Interviewer: The target is L-rhamnose mutarotase from Microbacteriaceae.

Target sequence: MTSRPTGETRVRRIAAVIGLPPENRDEYERLHREVWPAVLERIALSHIRNYSIYRHGDTLFSYFEYVGEDFEADMAAMASDPESQRWVSICHPLQRPFPERGEDEWWMRIDEVFHTD

Starting minibinder: SEEEIVKDFRYLIKNYPDPEKAWEVMRDYIDNFDLDDKAVIKALKKLIKKYKKAGDKKKLKKAKKALKKFKKYVKEWRKKFGHGGGKRRRRRR

Computed backbone of the complex, before any changes:
């Protein structure tokens, strides 16, 4: 039966890093123990899954998978969502962007050097 | 550094359509990292020049509002806490 499954979809894996100064660690982690339901809903509506944030020292590492069909549109919808904007307005001041990040980035995208299913 | 502040503020101005919200996020960022007042003013002035040259009226309005609000904020802080005493100023170390 058939060629390559279309259900083996184009999963985009996105990893990024940002600074989290020690003085903001407790507040940031407290917020993420109970992420707002509206924010979680928007993440799902934007076809994001397996969204994890890890901390090592003063660095946050995020990973998520995008399984939608129009990445730009889904990210724009998330960026314009009122509840998501309120959420990031609390998070942005706690984070320290890396200076070497891309021109329009807050989190610095990082390269995938290995992947297996 | 001033260049890093320009980059950070450019993102925040772009990311928040509402000028009041953009200012509030920048203010919280300034406070959390105890950014130097002169560096903040210089960064906002650079952005104002950049947005004027580009003809970007919306970003210009936000940058101008942020500069005006910041100057007022610093002035009110000085009245309340005086020079050299405020925890928000964390002037060293």
């Amino acid at each position: 039966m058939t060629s390559r499954p279309t259900g083996e979809t184009r999963v985009r894996r996105i990893a990024a890093v940002i600074g989290l100064p020690p003085e903001n660690r407790d507040e940031y982690e407290r917020l993420h123990r109970e992420v707002w339901p509206a924010v979680l809903e928007r993440i799902a509506l934007s076809h994001i899954r397996n969204y994890s944030i890890y901390r090592h020292g003063d660095t946050l590492f995020s990973y998520f998978e995008y399984v939608g069909e129009d990445f730009e549109a889904d990210m724009a919808a998330m960026a314009s969502d009122p509840e998501s904007q309120r959420w990031v307005s609390i998070c942005h001041p706690l984070q320290r962007p890396f200076p070497e990040r891309g021109e329009d980035e807050w989190w610095m995208r990082i390269d995938e050097v290995f992947h297996t299913d | 550094s001033e260049e890093e502040i320009v980059k950070d503020f450019r993102y925040l101005i772009k990311n928040y359509p509402d000028p009041e919200k953009a200012w509030e996020v920048m203010r919280d960022y300034i406070d959390n990292f105890d950014l130097d007042d002169k560096a903040v003013i210089k960064a906002l002035k650079k952005l104002i020049k950049k947005y004027k040259k580009a003809g970007d009226k919306k970003k210009l309005k936000k940058a101008k509002k942020a500069l005006k609000k910041f100057k007022k904020y610093v002035k009110e802080w000085r009245k309340k806490f005086g020079h050299g005493g405020g925890k928000r100023r964390r002037r060293r170390r």

Designer: All structures and binding effects discussed here are computed predictions, and none has been measured.

Interviewer: What does Y11W do in the binder's first helix?

Designer: It is predicted to be tolerated, with no real gain, so the starting design remains the current lead. Tyrosine lies against the target's D104, E105 and W106. Tryptophan keeps those contacts, reaches target H92 and hydrogen-bonds to the D104 backbone. Binder L12 loses its own contact with H92, which may offset the additions.

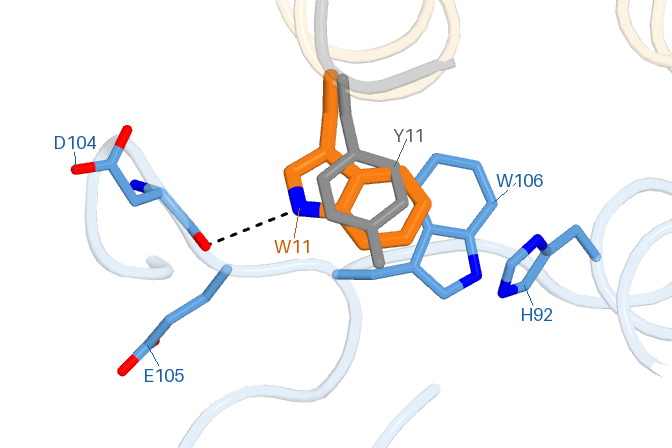
Y11W beside target H92, D104, E105 and W106, with the old side chain gray, the new one orange and target residues blue. In every panel, a dashed line is a polar contact in that particular model; the discussion ignores those that don't recur across predictions.

Interviewer: And V25Y, in the second helix?

Designer: Predicted affinity is far lower. Valine fits against the target's helical S89 and P93, whereas the tyrosine variant cannot be placed reliably on the target. The ring is probably too bulky for that space.

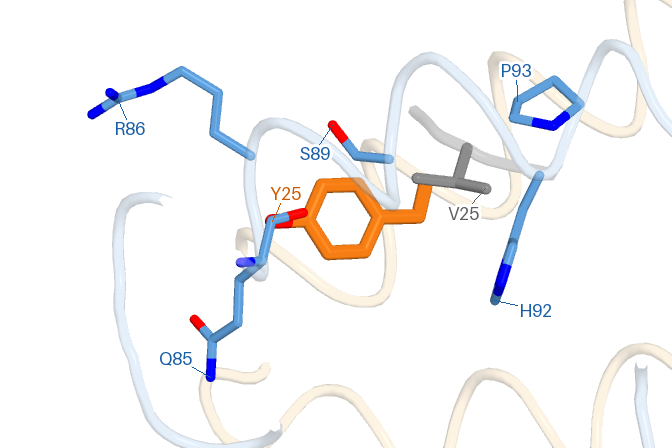
V25Y with target Q85, R86, S89, H92 and P93.

Interviewer: What about E4D together with D28G?

Designer: That variant is a poorer predicted binder. Aspartate at binder position 4 still meets target P99, but glycine at 28 gives up most of the contact with target P93, and binder F33 loses target L94. Glycine also tends to destabilize helices, so it is a plausible cause, though the two changes aren't separated.

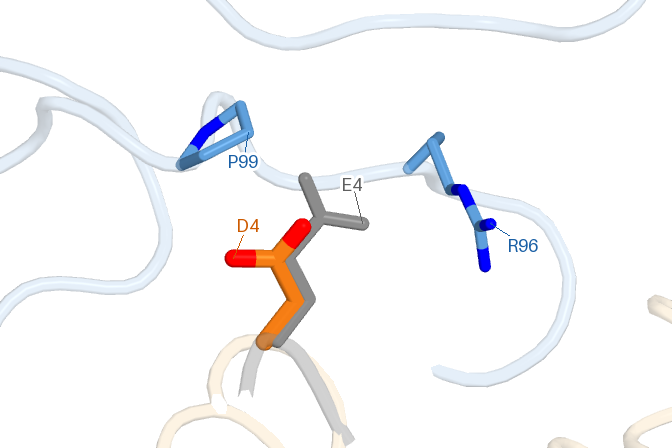
E4D with target R96 and P99.

Interviewer: How does N32L fare?

Designer: The modelled interaction gets much weaker. The binder's asparagine, in the second helix, hydrogen-bonds to the backbone of target P93. Leucine can rest against that proline but cannot supply the bond, which suggests that this spot needs a polar partner.

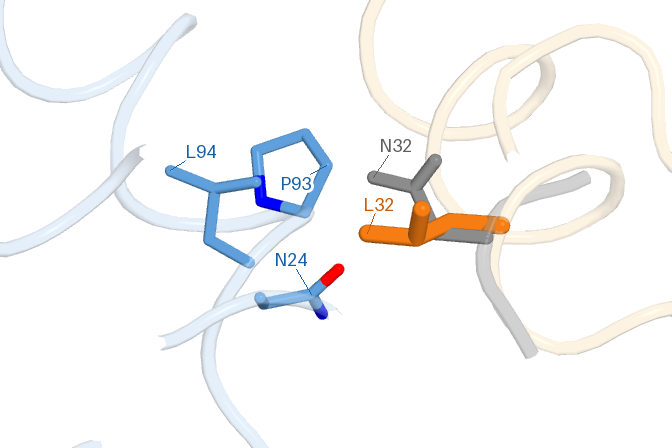
N32L with target N24, P93 and L94.

Interviewer: Suppose V25T is combined with R90H?

Designer: Predicted affinity is about the same, and neither change is kept. Threonine, close to valine in size, holds on to target P93 but loses S89. Binder position 90 lies in a loop and makes no lasting target contact with either side chain.

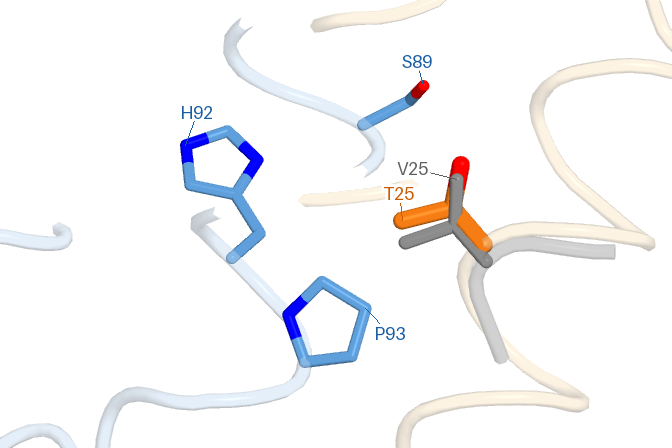
V25T with target S89, H92 and P93.

Interviewer: What happens with R10K?

Designer: The modelled interaction is essentially unchanged, so arginine stays. Both side chains form a salt bridge from the first helix to target E103, so a positive charge seems to be enough here.

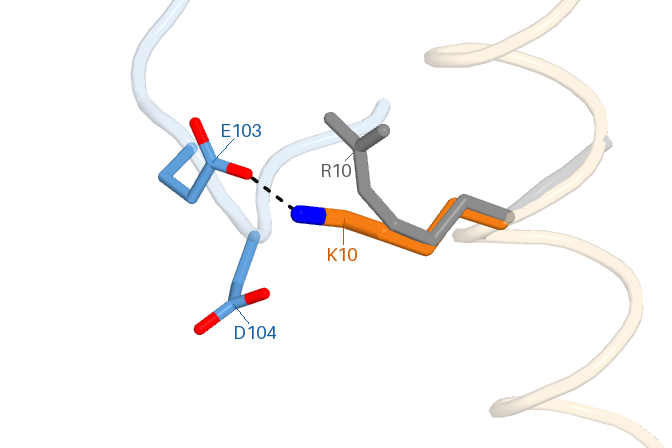
R10K with target E103 and D104.

Interviewer: And two arginines, Y11R and N32R?

Designer: The pair is predicted to be severely damaging, and no dependable bound arrangement emerges. It removes both the aromatic ring beside target D104 to W106 and the asparagine that bonds to the target's P93 backbone. Either loss could be responsible.

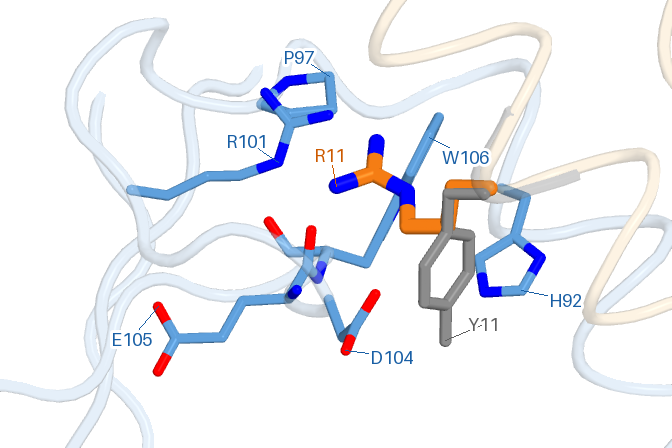
Y11R, with the variant laid onto the earlier design's pose, beside target H92, P97, R101, D104, E105 and W106.

Interviewer: What comes of Y29H?

Designer: It is a much poorer predicted binder. Tyrosine extends from the second helix to the target's P93, P97 and W106, a largely nonpolar patch. With histidine, the binder's position becomes uncertain. A smaller, more polar ring presumably covers that patch badly.

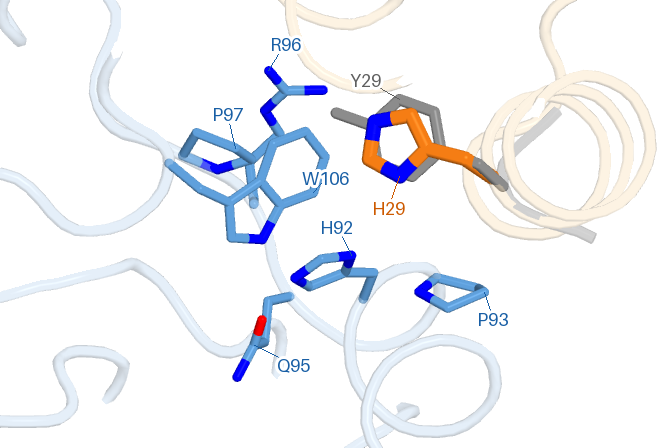
Y29H with target H92, P93, Q95, R96, P97 and W106.

Interviewer: What does N15F do?

Designer: It is predicted to be advantageous, and this variant becomes the current lead. At the end of the first helix, asparagine only grazes target Q85, V88 and H92. Phenylalanine settles against target A79, V88 and H92, while its backbone hydrogen-bonds to Q85. The gain likely comes from burying nonpolar surface that asparagine left uncovered.

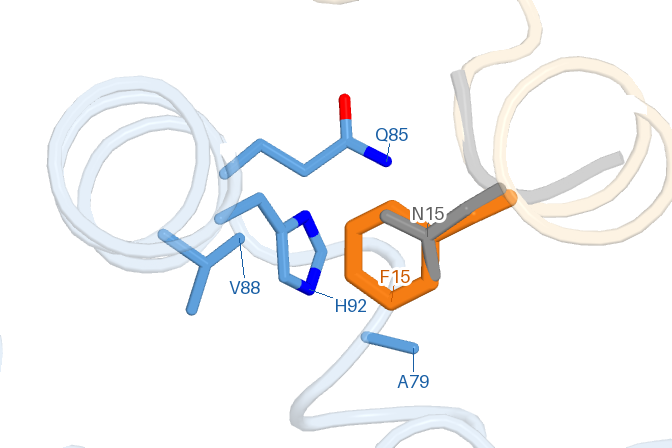
N15F with target A79, Q85, V88 and H92.

Interviewer: From there, what about K14N with F15Y?

Designer: Predicted affinity hardly moves, and the current lead stands. Tyrosine reproduces phenylalanine's contacts, so either ring appears to serve. In the current lead, binder K14 only brushes target D104, so little may be lost when asparagine drops that contact.

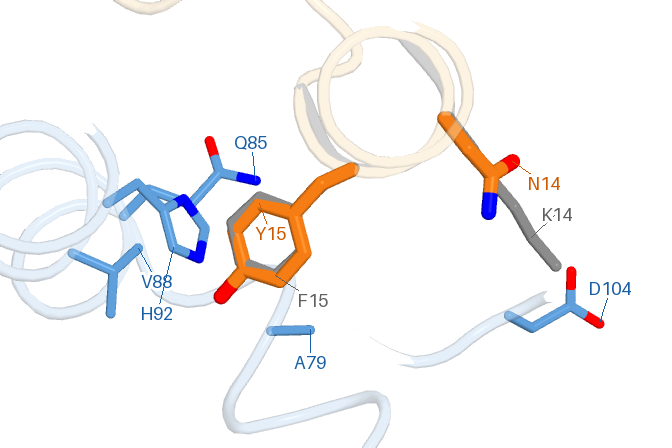
F15Y and K14N with target A79, Q85, V88, H92 and D104.

Interviewer: And Y29F?

Designer: This change is predicted to be tolerated but brings no benefit, so it isn't adopted. Phenylalanine covers target P93, P97 and W106 just as tyrosine does. Taken with the histidine result, that suggests a hydrophobic ring matters and the hydroxyl is dispensable.

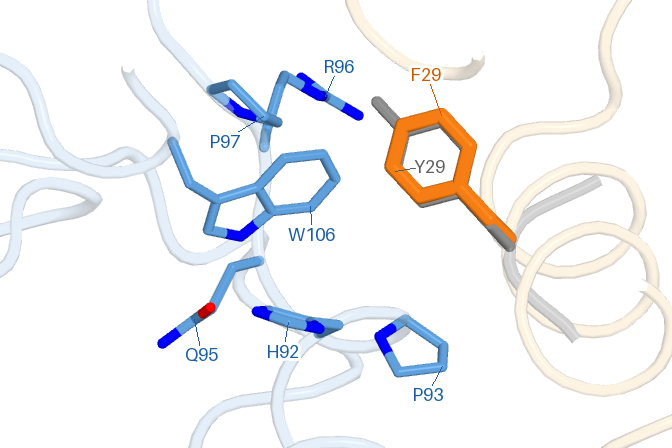
Y29F with target H92, P93, Q95, R96, P97 and W106.

Interviewer: How does Y11W do alongside F33N?

Designer: The modelled interaction gets stronger, and both changes enter the current lead. Tryptophan again adds target H92 and the bond to the D104 backbone. In the second helix, F33 lay against target P21, L94, Q95 and R96. Asparagine keeps only the R96 side of that packing but hydrogen-bonds to the P93 and Q95 backbone. Since Y11W alone was neutral earlier, those bonds may explain the gain, but F33N is never seen by itself.

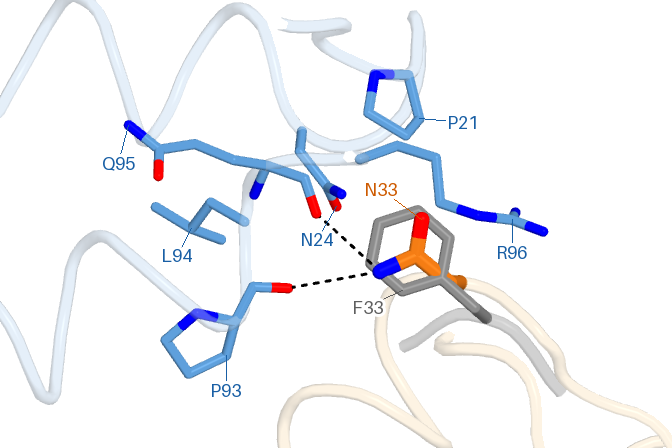
F33N with target P21, N24, P93, L94, Q95 and R96.

Interviewer: What about V25T with N33K?

Designer: Predicted affinity is lower, so the current lead is retained. Threonine again loses target S89. Lysine keeps the bond to target Q95, loses the one to P93 and puts a positive charge near target R96, whose salt bridge with binder E4 disappears. V25T was tolerated in an earlier pair, so lysine is the likelier cause.

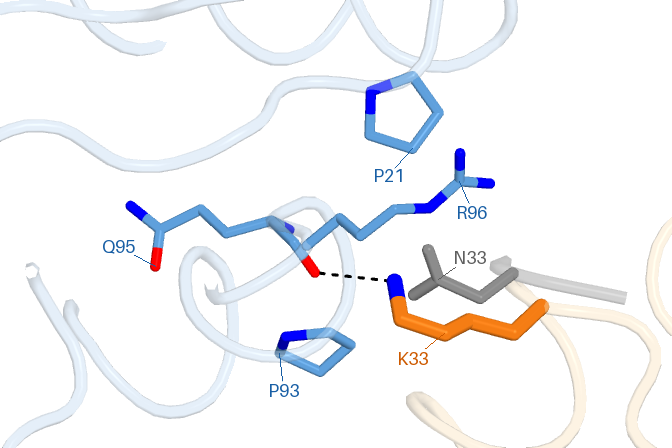
N33K with target P21, P93, Q95 and R96.

Interviewer: Does H83P alter anything?

Designer: It makes no appreciable difference to predicted binding and is not carried forward. This position is in a binder loop, where neither histidine nor proline engages the target consistently.

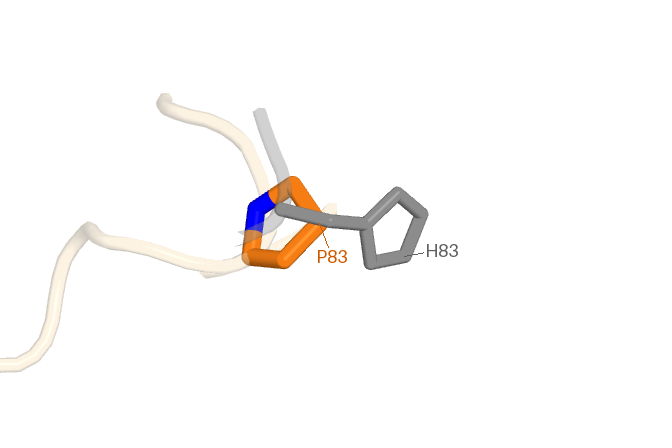
H83P, with no target residue close enough to be drawn.

Interviewer: And R88N?

Designer: It is an equally good predicted binder, and the current lead is unchanged. This loop position has no persistent target contact before or after, which probably explains why its charge is dispensable.

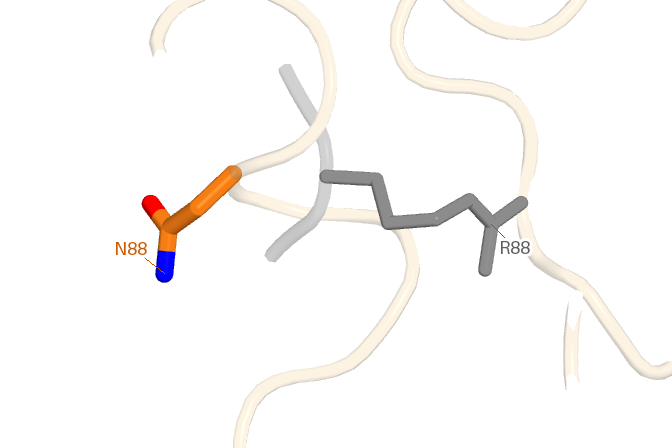
R88N, with no target residue close enough to be drawn.

Interviewer: What is the effect of D8M with V25I?

Designer: Together they are predicted to be highly damaging, and both are discarded. Methionine trades the first helix's salt bridge to target R101 for nonpolar contact with P97 and W106. Isoleucine keeps valine's contacts with target S89 and P93. Elsewhere, binder E4 loses its bridge to target R96, and binder Y16 and N33 lose bonds to the target backbone at V88 and Q95. The missing charge or the extra bulk could each be to blame.

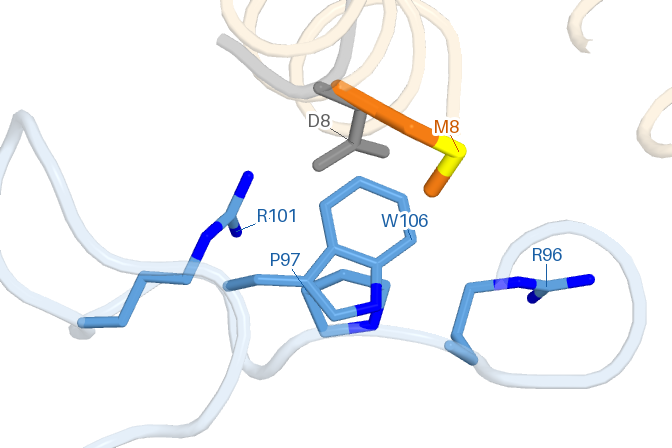
D8M with target R96, P97, R101 and W106.

Interviewer: Which design comes out best overall?

Designer: The one carrying Y11W, N15F and F33N. It is a better predicted binder than the start, with a confidently modelled interface.

Final sequence: SEEEIVKDFRWLIKFYPDPEKAWEVMRDYIDNNDLDDKAVIKALKKLIKKYKKAGDKKKLKKAKKALKKFKKYVKEWRKKFGHGGGKRRRRRR

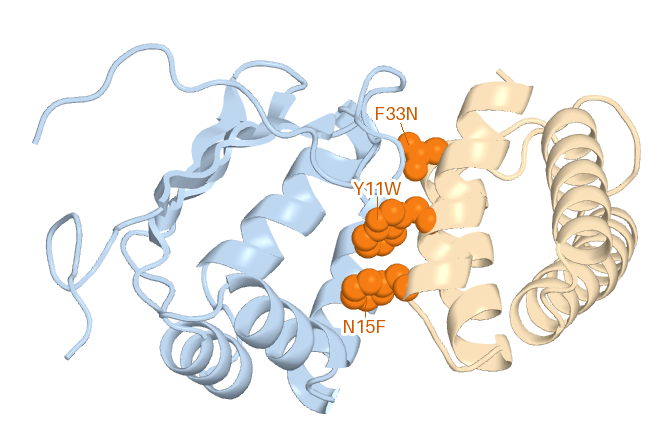
The whole final complex, with the target pale blue, the binder pale orange and side chains that differ from the start as orange spheres.

Interviewer: So what does this target want from a binder?

Designer: The predictions favor hydrophobic aromatic rings at three binder positions: 11 against target D104 to W106, 15 against A79, V88 and H92, and 29 against P93, P97 and W106. Binder Y16 also hydrogen-bonds to target V88, S89 and H92, although no variant probes it.

They favor a compact residue such as valine at binder position 25, and asparagines at 32 and 33 to bond with the target backbone around P93 and Q95. In the first helix, complementary charges face the target's loops: binder E4 and D8 pair with target R96 and R101, while binder R10 and K14 meet target E103 and D104. The binder's loop positions 83, 88 and 90 seem to matter little.

The predictions argue against a large ring at 25, histidine at 29 and leucine at 32. With less certainty, because these changes came in pairs, they also discourage lysine at 33 beside target R96, arginine at 11 or 32, glycine at 28 and giving up the negative charge at 8.